Mutations in a minibinder against ribosomal protein bL12

The target is the large ribosomal subunit protein bL12 C-terminal domain-containing protein from Nocardiopsis.

Target sequence: MAGFFERLLGPEPVRRPIDQGTVDEAQALVRAGRKVEAIKLVRERTGAGLAEAKHVVDAVEQGHRIPVEPTPGQSLADRARELLAQDRAADAVTTVSRETGMTEAEASRFVDCLDR

Starting binder sequence: MMIHDFRRVLRMAERLRSEARGLGTPSGRAVAREVNELIGVIKKMMKRGGTVSATFVFRFLRMVLRKAQEARLPQKIIRMIKQILRLAKRLAQ

Structure prediction before any mutation:
């Protein structure tokens, strides 16, 4: 009974994107030999099922890149601002350039217009 | 002349932002947020009296279009982005 209604009416997985912070934490736990805790973390952060979360953690353990989606509601400009707040202006310019196809000169001008 | 063209880009972008927000979905809000940031950057460049680079406006909008297509937003939204892209491309020449 619970299985059918869980799929239709119960706790539907509300998927949240996996972000780089979650991947980094999962990687640290895996390196510490705490793979089960890494799986739990991924489930908590994303709402993923056990099998999916285990697949993500296995990929992290194998050194595979995890496709990371931007946090919902975080724009390219917000990510660039975050890097600027960390004194990583070159990384902010590179991020804008790579995501938009702007030249580095164009991306630098874009970054200069952000709240600074 | 060129100042008028960027004001039209702004009005069209503001309309796009409103329509994307009106979808009421996380993907619509994400696209609207990207468009909102572009609006702010264009306004700052115009305020500084410098030349607004239509090339980077065009390239930023291509990124927005890609995200809207990947999220499978309604064709109305896709068409609106493409309309602004066509204007920005002309300004970049």
């Amino acid at each position: 009974m619970a299985g059918f209604f869980e799929r239709l009416l119960g706790p539907e997985p509300v998927r949240r994107p996996i972000d780089q912070g979650t991947v980094d934490e999962a990687q640290a736990l895996v390196r510490a030999g705490r793979k089960v805790e890494a799986i739990k973390l991924v489930r908590e952060r994303t709402g993923a099922g056990l099998a999916e979360a285990k697949h993500v953690v296995d990929a992290v353990e194998q050194g595979h890149r995890i496709p990371v989606e931007p946090t919902p509601g975080q724009s390219l400009a917000d990510r660039a601002r975050e890097l600027l707040a960390q004194d990583r202006a070159a990384d902010a310019v590179t991020t804008v350039s790579r995501e938009t196809g702007m030249t580095e000169a164009e991306a630098s001008r874009f970054v200069d217009c952000l709240d600074r | 002349m060129m100042i008028h063209d960027f004001r039209r880009v702004l009005r069209m972008a503001e309309r796009l932002r409103s329509e994307a927000r009106g979808l009421g979905t996380p993907s619509g809000r994400a696209v609207a947020r990207e468009v909102n940031e572009l609006i702010g950057v264009i306004k700052k460049m115009m305020k500084r009296g410098g030349t607004v680079s239509a090339t980077f406006v065009f390239r930023f909008l291509r990124m927005v279009l890609r995200k809207a297509q990947e999220a499978r937003l309604p064709q109305k939204i896709i068409r609106m982005i493409k309309q602004i892209l066509r204007l920005a491309k002309r300004l970049a020449q």

All structures and binding outcomes here are computed predictions, and none has been measured.

1. The starting binder is the first running best. M63D replaces its Met63, which lies in helix 3 against the target's Leu76 and Thr100. With this mutation introduced, predicted affinity falls sharply, and no reliable bound structure emerges. The likely reason is the cost of stripping water from a carboxylate to place it against a largely nonpolar patch.

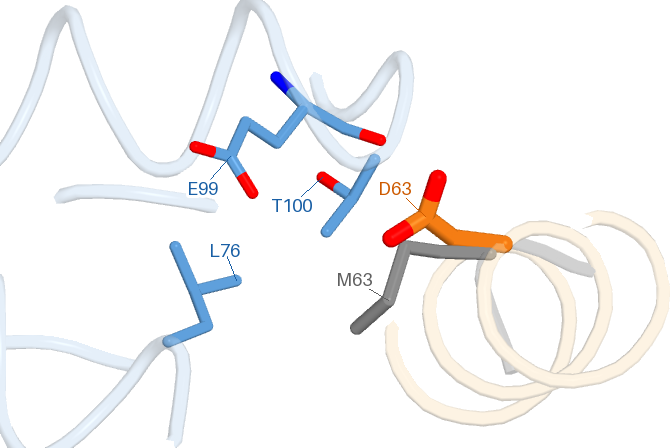
M63D near the target's Leu76, Glu99 and Thr100, with the old side chain gray, the new one orange and target residues blue. Here and below, any dashes link polar atoms that lie close in one sampled model; the description keeps to bonds found in a majority of the models.

2. E34I and E37Y alter helix 2 of the binder. Glu34 touches the target's Ser75 and hydrogen-bonds to its Leu76 backbone, while Glu37 touches the target's Ala77 and forms a salt bridge with its Arg81. The call for this pair is that predicted binding is down. The binder cannot be placed with confidence. Both mutations remove polar interactions, so either could be responsible.

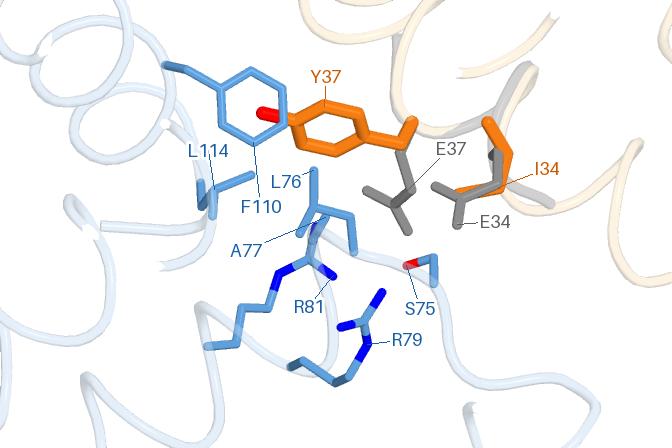
E34I and E37Y, with target residues including Ser75, Leu76, Ala77 and Arg81.

3. E37D shortens the binder's Glu37 by one carbon. Besides contacting the target's Ala77 and Arg81, this glutamate sits near the like charge of its Asp78. The mutation is predicted to be strongly affinity-enhancing, and this design becomes the running best. Asp37 keeps both contacts and adds a hydrogen bond to the target's Ser75, although the binder's Arg33 loses one to the target's Gly73 backbone. The shorter acid probably fits better between the serine and the arginine.

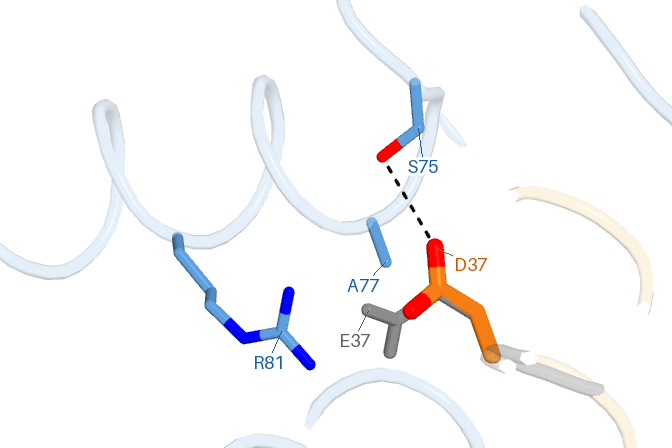
E37D beside the target's Ser75, Ala77 and Arg81.

4. K44N and M63F come together. The binder's Lys44, in helix 2, touches the target's Cys113 and hydrogen-bonds to its backbone, while Met63 rests on the target's Leu76 and Thr100. With both introduced, predicted affinity rises, and they join E37D in the running best. Asn44 keeps the lysine's contacts and adds a hydrogen bond to the target's Asp115, and Phe63 extends the packing to the target's Glu99. Elsewhere, the binder's Arg33 pairs with the target's Asp78, and its Arg48 meets Cys113. Neither mutation can be credited alone.

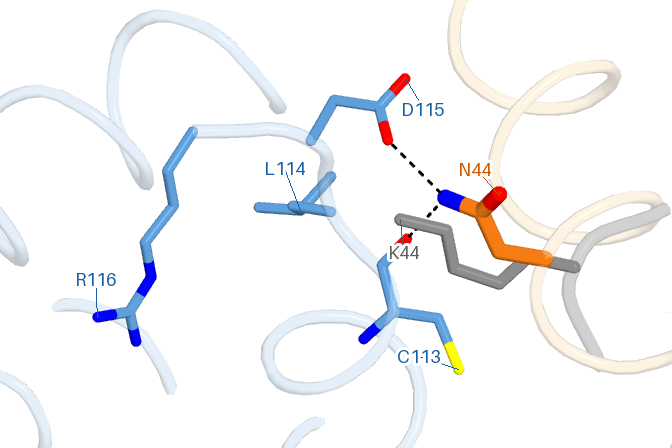
K44N beside the target's Cys113, Leu114, Asp115 and Arg116.

5. D37M replaces the binder's Asp37, which contacts the target's Ser75, Ala77 and Arg81 and now lies near its Asp78. Here the call is that predicted binding is far down. No dependable complex is modelled. Methionine removes the repulsion between acids, but losing the salt bridge and hydrogen bond apparently costs much more.

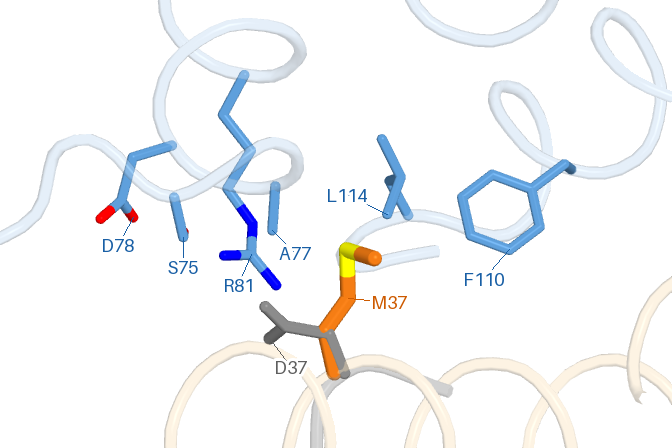
D37M among target residues including Ser75, Ala77, Asp78 and Arg81.

6. E34S and R59V remove two binder charges. Glu34 engages the target's Ser75 and Leu76, while Arg59, in helix 3, lies on the target's Met102 and forms a salt bridge with its Glu106. The pair is predicted to be affinity-reducing. Ser34 makes no lasting contact, and Val59 touches the target's Thr100 and Met102 but cannot pair with Glu106. The binder's Arg33 also loses its salt bridge. The lost polar interactions probably outweigh the new packing.

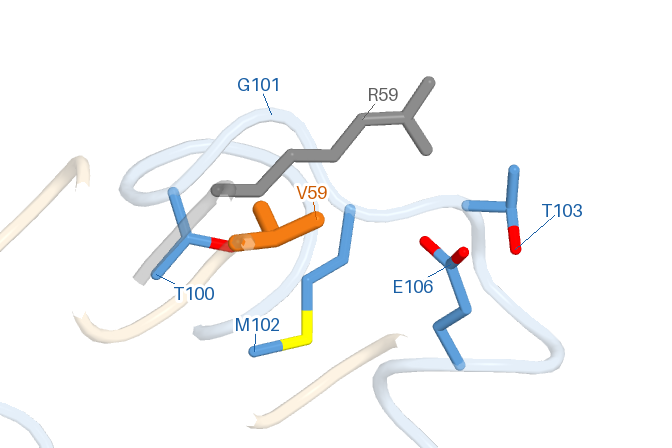
R59V with target residues including Thr100, Met102 and Glu106.

7. E34V and R66M replace two binder residues that hydrogen-bond to the target's backbone, Glu34 at Leu76 and Arg66, in helix 3, at Glu99. With these introduced, predicted affinity drops steeply, leaving the bound arrangement uncertain. Neither nonpolar side chain can restore its predecessor's bond, though this design cannot show which loss matters.

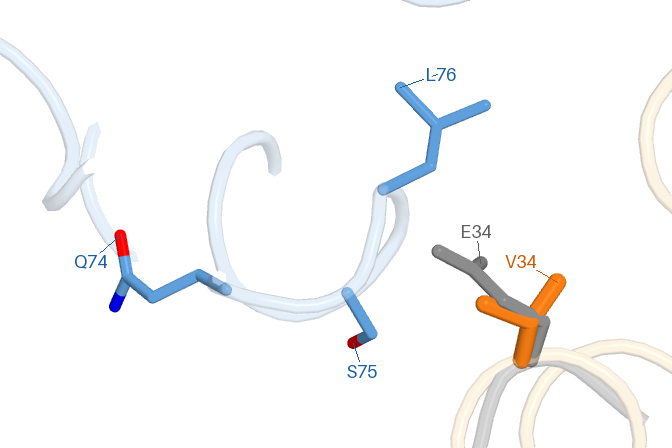
E34V beside the target's Gln74, Ser75 and Leu76.

8. R66N changes only the binder's Arg66, the partner of the target's Glu99 backbone. The call is that predicted binding is flat, and the running best stays. Asn66 has no persistent target contact, so that hydrogen bond seems dispensable. This points to E34V as the likelier cause in design 7, although methionine and asparagine need not behave alike.

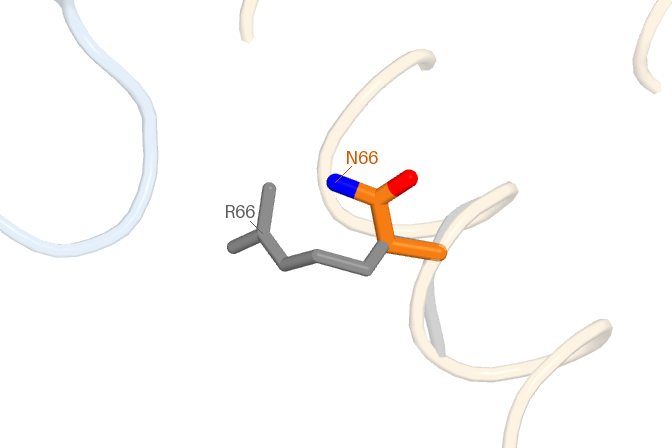
R66N, with no target residue near enough to be drawn.

9. S53Q lengthens a binder loop residue that only grazes the target's Glu106 and Arg109. The mutation is predicted to be affinity-neutral and is not kept. Gln53 just brushes Arg109, and the binder's Thr55 gains a hydrogen bond to Glu106 without evident benefit. Position 53 is probably too peripheral for this change to matter.

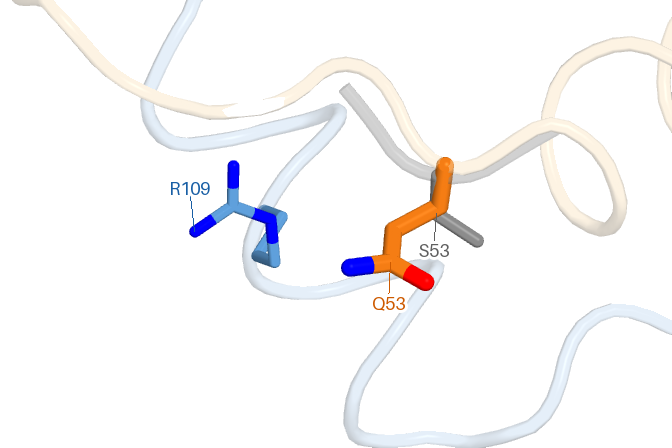
S53Q near the target's Arg109.

10. D37F puts an aromatic ring where the binder's Asp37 meets the target's Ser75, Ala77 and Arg81. With D37F introduced, predicted affinity falls a long way, and no convincing complex forms in the model. Phenylalanine offers neither a charge nor a hydrogen-bonding group, and its bulk may also crowd the site.

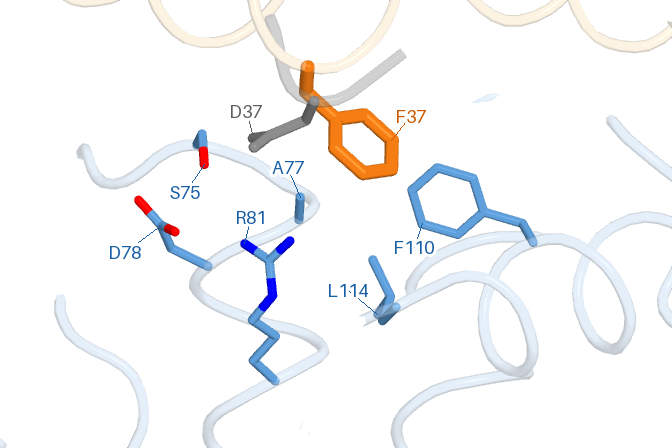
D37F among target residues including Ser75, Ala77, Arg81 and Phe110.

11. D37Y and S53W enlarge two binder residues: Asp37, which bonds to the target's Ser75 and Arg81, and Ser53, which skims the target's Glu106 and Arg109. The call is that predicted binding is sharply down. The new contacts cannot be assigned reliably. Given designs 5 and 10, losing the aspartate probably suffices, and the tryptophan's effect remains unknown.

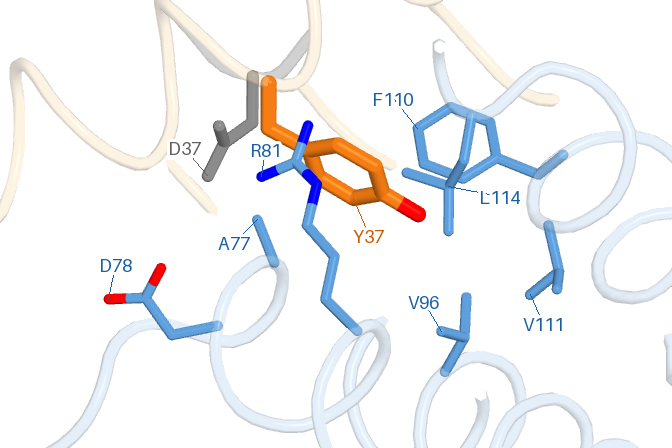
D37Y among target residues including Ala77, Arg81, Phe110 and Leu114.

12. F63L trims the binder's Phe63, whose ring covers the target's Leu76, Glu99 and Thr100. The mutation is predicted to be affinity-reducing. Leu63 reaches only Leu76, and new contacts from the binder's Pro26, Ser27 and Ala30 to the target's Glu69 and Pro72 do not compensate. Being nonpolar seems insufficient here unless the side chain also spans the patch.

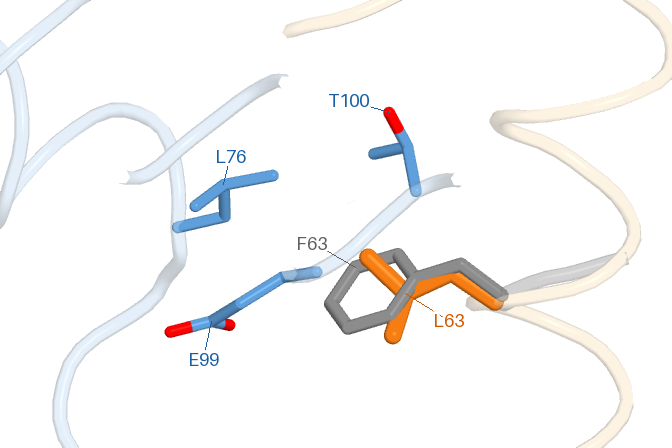
F63L beside the target's Leu76, Glu99 and Thr100.

13. M45R and T51K add two positive charges to the binder. Met45, in helix 2, lies against the target's Arg109 and Cys113, and the backbone of loop residue Thr51 hydrogen-bonds to that arginine. With the pair introduced, predicted affinity falls. Arg45 retains only Cys113, Lys51 has no stable contact, and the binder's Asn44 and Arg48 lose hydrogen bonds to the target's Asp115 and Asp112. Repulsion from Arg109 is a plausible cause, through either mutation or both.

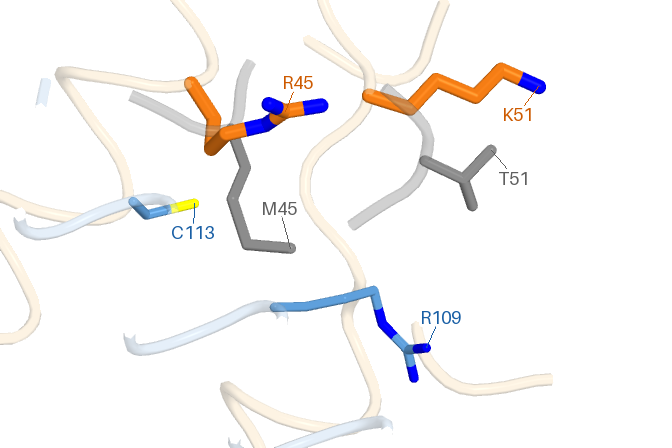
M45R and T51K near the target's Arg109 and Cys113.

14. E34Y changes only the binder's Glu34, which rests on the target's Ser75 and bonds to its Leu76 backbone. Here the call is that predicted binding is far down, with no trustworthy placement of the binder. A carboxylate is a good acceptor for a backbone NH, and bulky tyrosine probably cannot reproduce that geometry. This agrees with the losses in designs carrying isoleucine, serine or valine here.

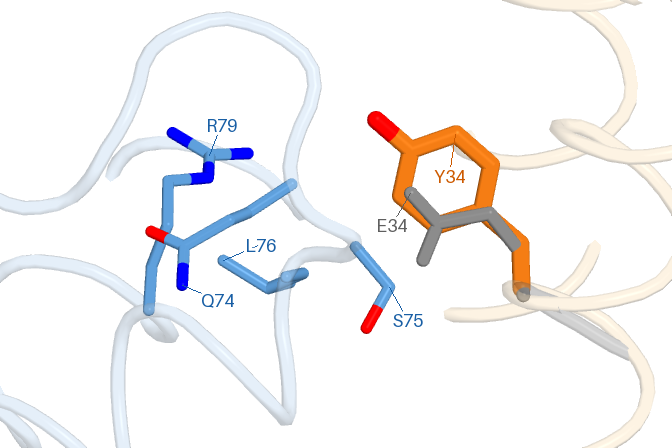
E34Y beside the target's Gln74, Ser75, Leu76 and Arg79.

15. N44S shortens the binder's Asn44, which hydrogen-bonds to the target's Asp115 and Cys113 backbone. The mutation is predicted to be affinity-reducing. Ser44 still touches Cys113 but makes neither bond, presumably because its hydroxyl lacks the reach of the amide.

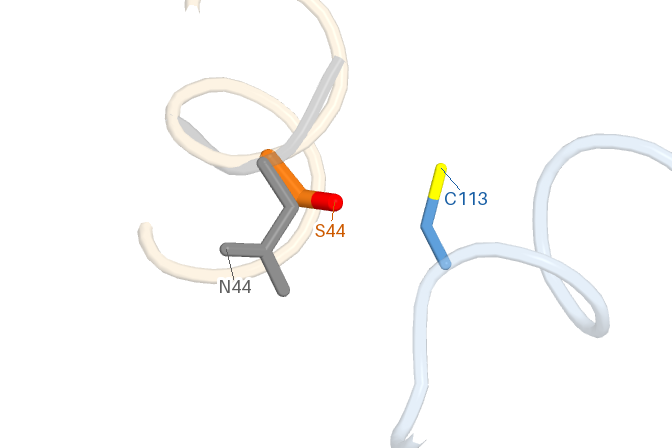
N44S beside the target's Cys113.

16. F63K places lysine where the binder's Phe63 lies on the target's Leu76, Glu99 and Thr100. With F63K introduced, predicted affinity falls heavily, and the model settles on no clear complex. Both charges have now fared badly here, suggesting that the patch needs nonpolar packing despite the nearby glutamate.

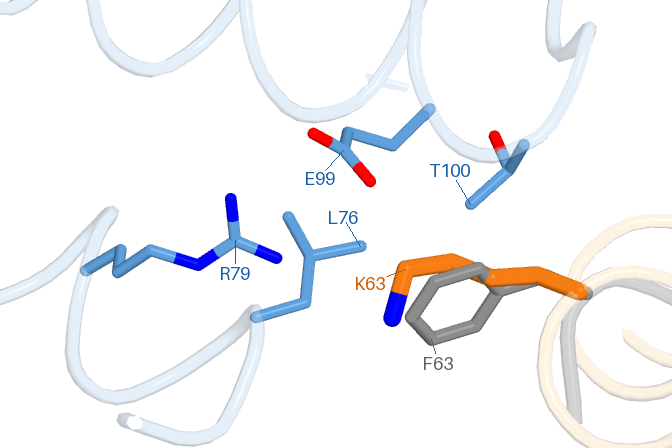
F63K near the target's Leu76, Arg79, Glu99 and Thr100.

17. N44Y enlarges the binder's Asn44, the hydrogen-bond partner of the target's Cys113 and Asp115. The call is that predicted binding is down. Tyr44 leans on the target's Cys113 and Arg116 but forms neither bond, and the binder's Arg48 loses its contacts. As with serine, packing appears to be a poor substitute for the amide's bonds.

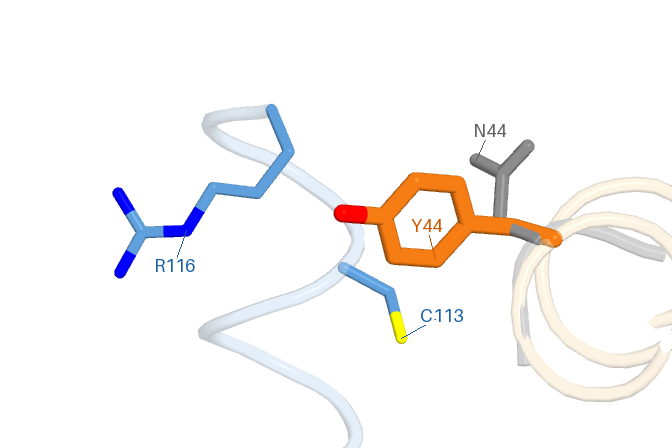
N44Y beside the target's Cys113 and Arg116.

18. R48N replaces the binder's Arg48, in helix 2, which touches the target's Cys113 and hydrogen-bonds to its Asp112 backbone. The mutation is predicted to be affinity-neutral and is not carried forward. Asn48 makes no consistent contact, and the binder shifts on the target. The arginine's contacts may be worth little, or the shift may offset their loss.

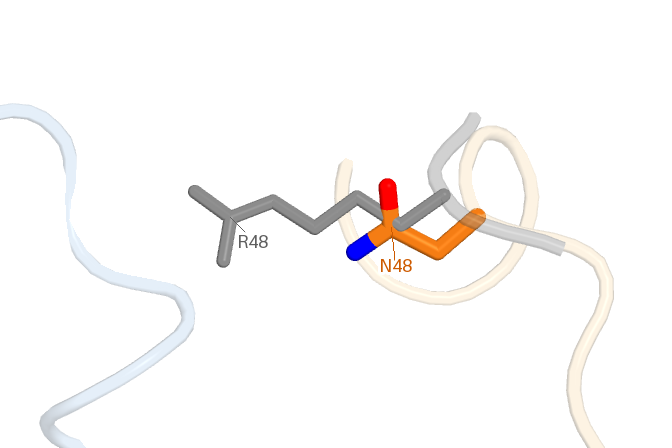
R48N, with no target residue close enough to be shown.

19. F56M replaces the binder's Phe56, in helix 3, which sits against the target's Met102, Glu106 and Phe110. With F56M introduced, predicted affinity rises, and this design becomes the running best. Met56 touches the same residues, so the contacts do not explain the gain. A flexible side chain may simply fit this surface more comfortably than a rigid ring.

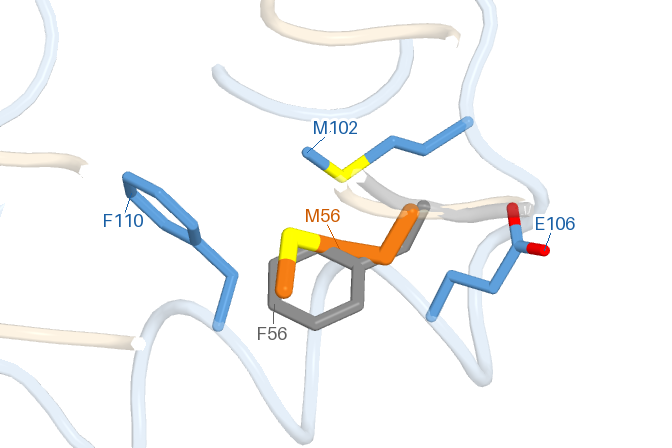
F56M beside the target's Met102, Glu106 and Phe110.

Design 19 is the best overall. It carries E37D, K44N, F56M and M63F, has a confidently modelled interface, and is predicted to bind far better than the starting binder.

Final binder sequence: MMIHDFRRVLRMAERLRSEARGLGTPSGRAVAREVNDLIGVIKNMMKRGGTVSATMVFRFLRFVLRKAQEARLPQKIIRMIKQILRLAKRLAQ

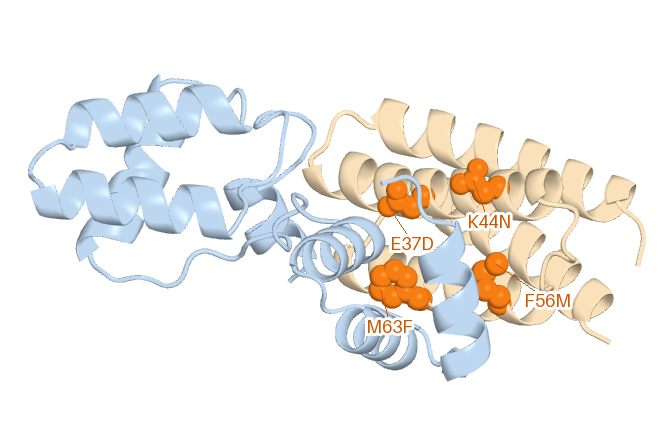
The whole final complex, with the target pale blue, the binder pale orange and the side chains that differ from the start as orange spheres.

On helix 2 of the binder, the predictions favor precisely sized polar side chains. Position 37 does best with aspartate, which joins the target's Ser75 and Arg81. Position 34 prefers glutamate for the target's Leu76 backbone, and position 44 prefers asparagine to serine or tyrosine for the target's Cys113 and Asp115.

On helix 3, they favor nonpolar packing, with methionine at 56 against the target's Met102 and Phe110, and phenylalanine at 63 across its Leu76 and Thr100. The binder's Val41, Met45 and Phe60 add packing, and its Arg33 and Arg59 form salt bridges with the target's Asp78 and Glu106, though no design tests these individually. Binder positions 48, 53 and 66 each tolerate the amide tried there.

The predictions argue against nonpolar or aromatic residues at binder positions 34 and 37, a charge of either sign at 63, and positive charges added together at 45 and 51 beside the target's Arg109.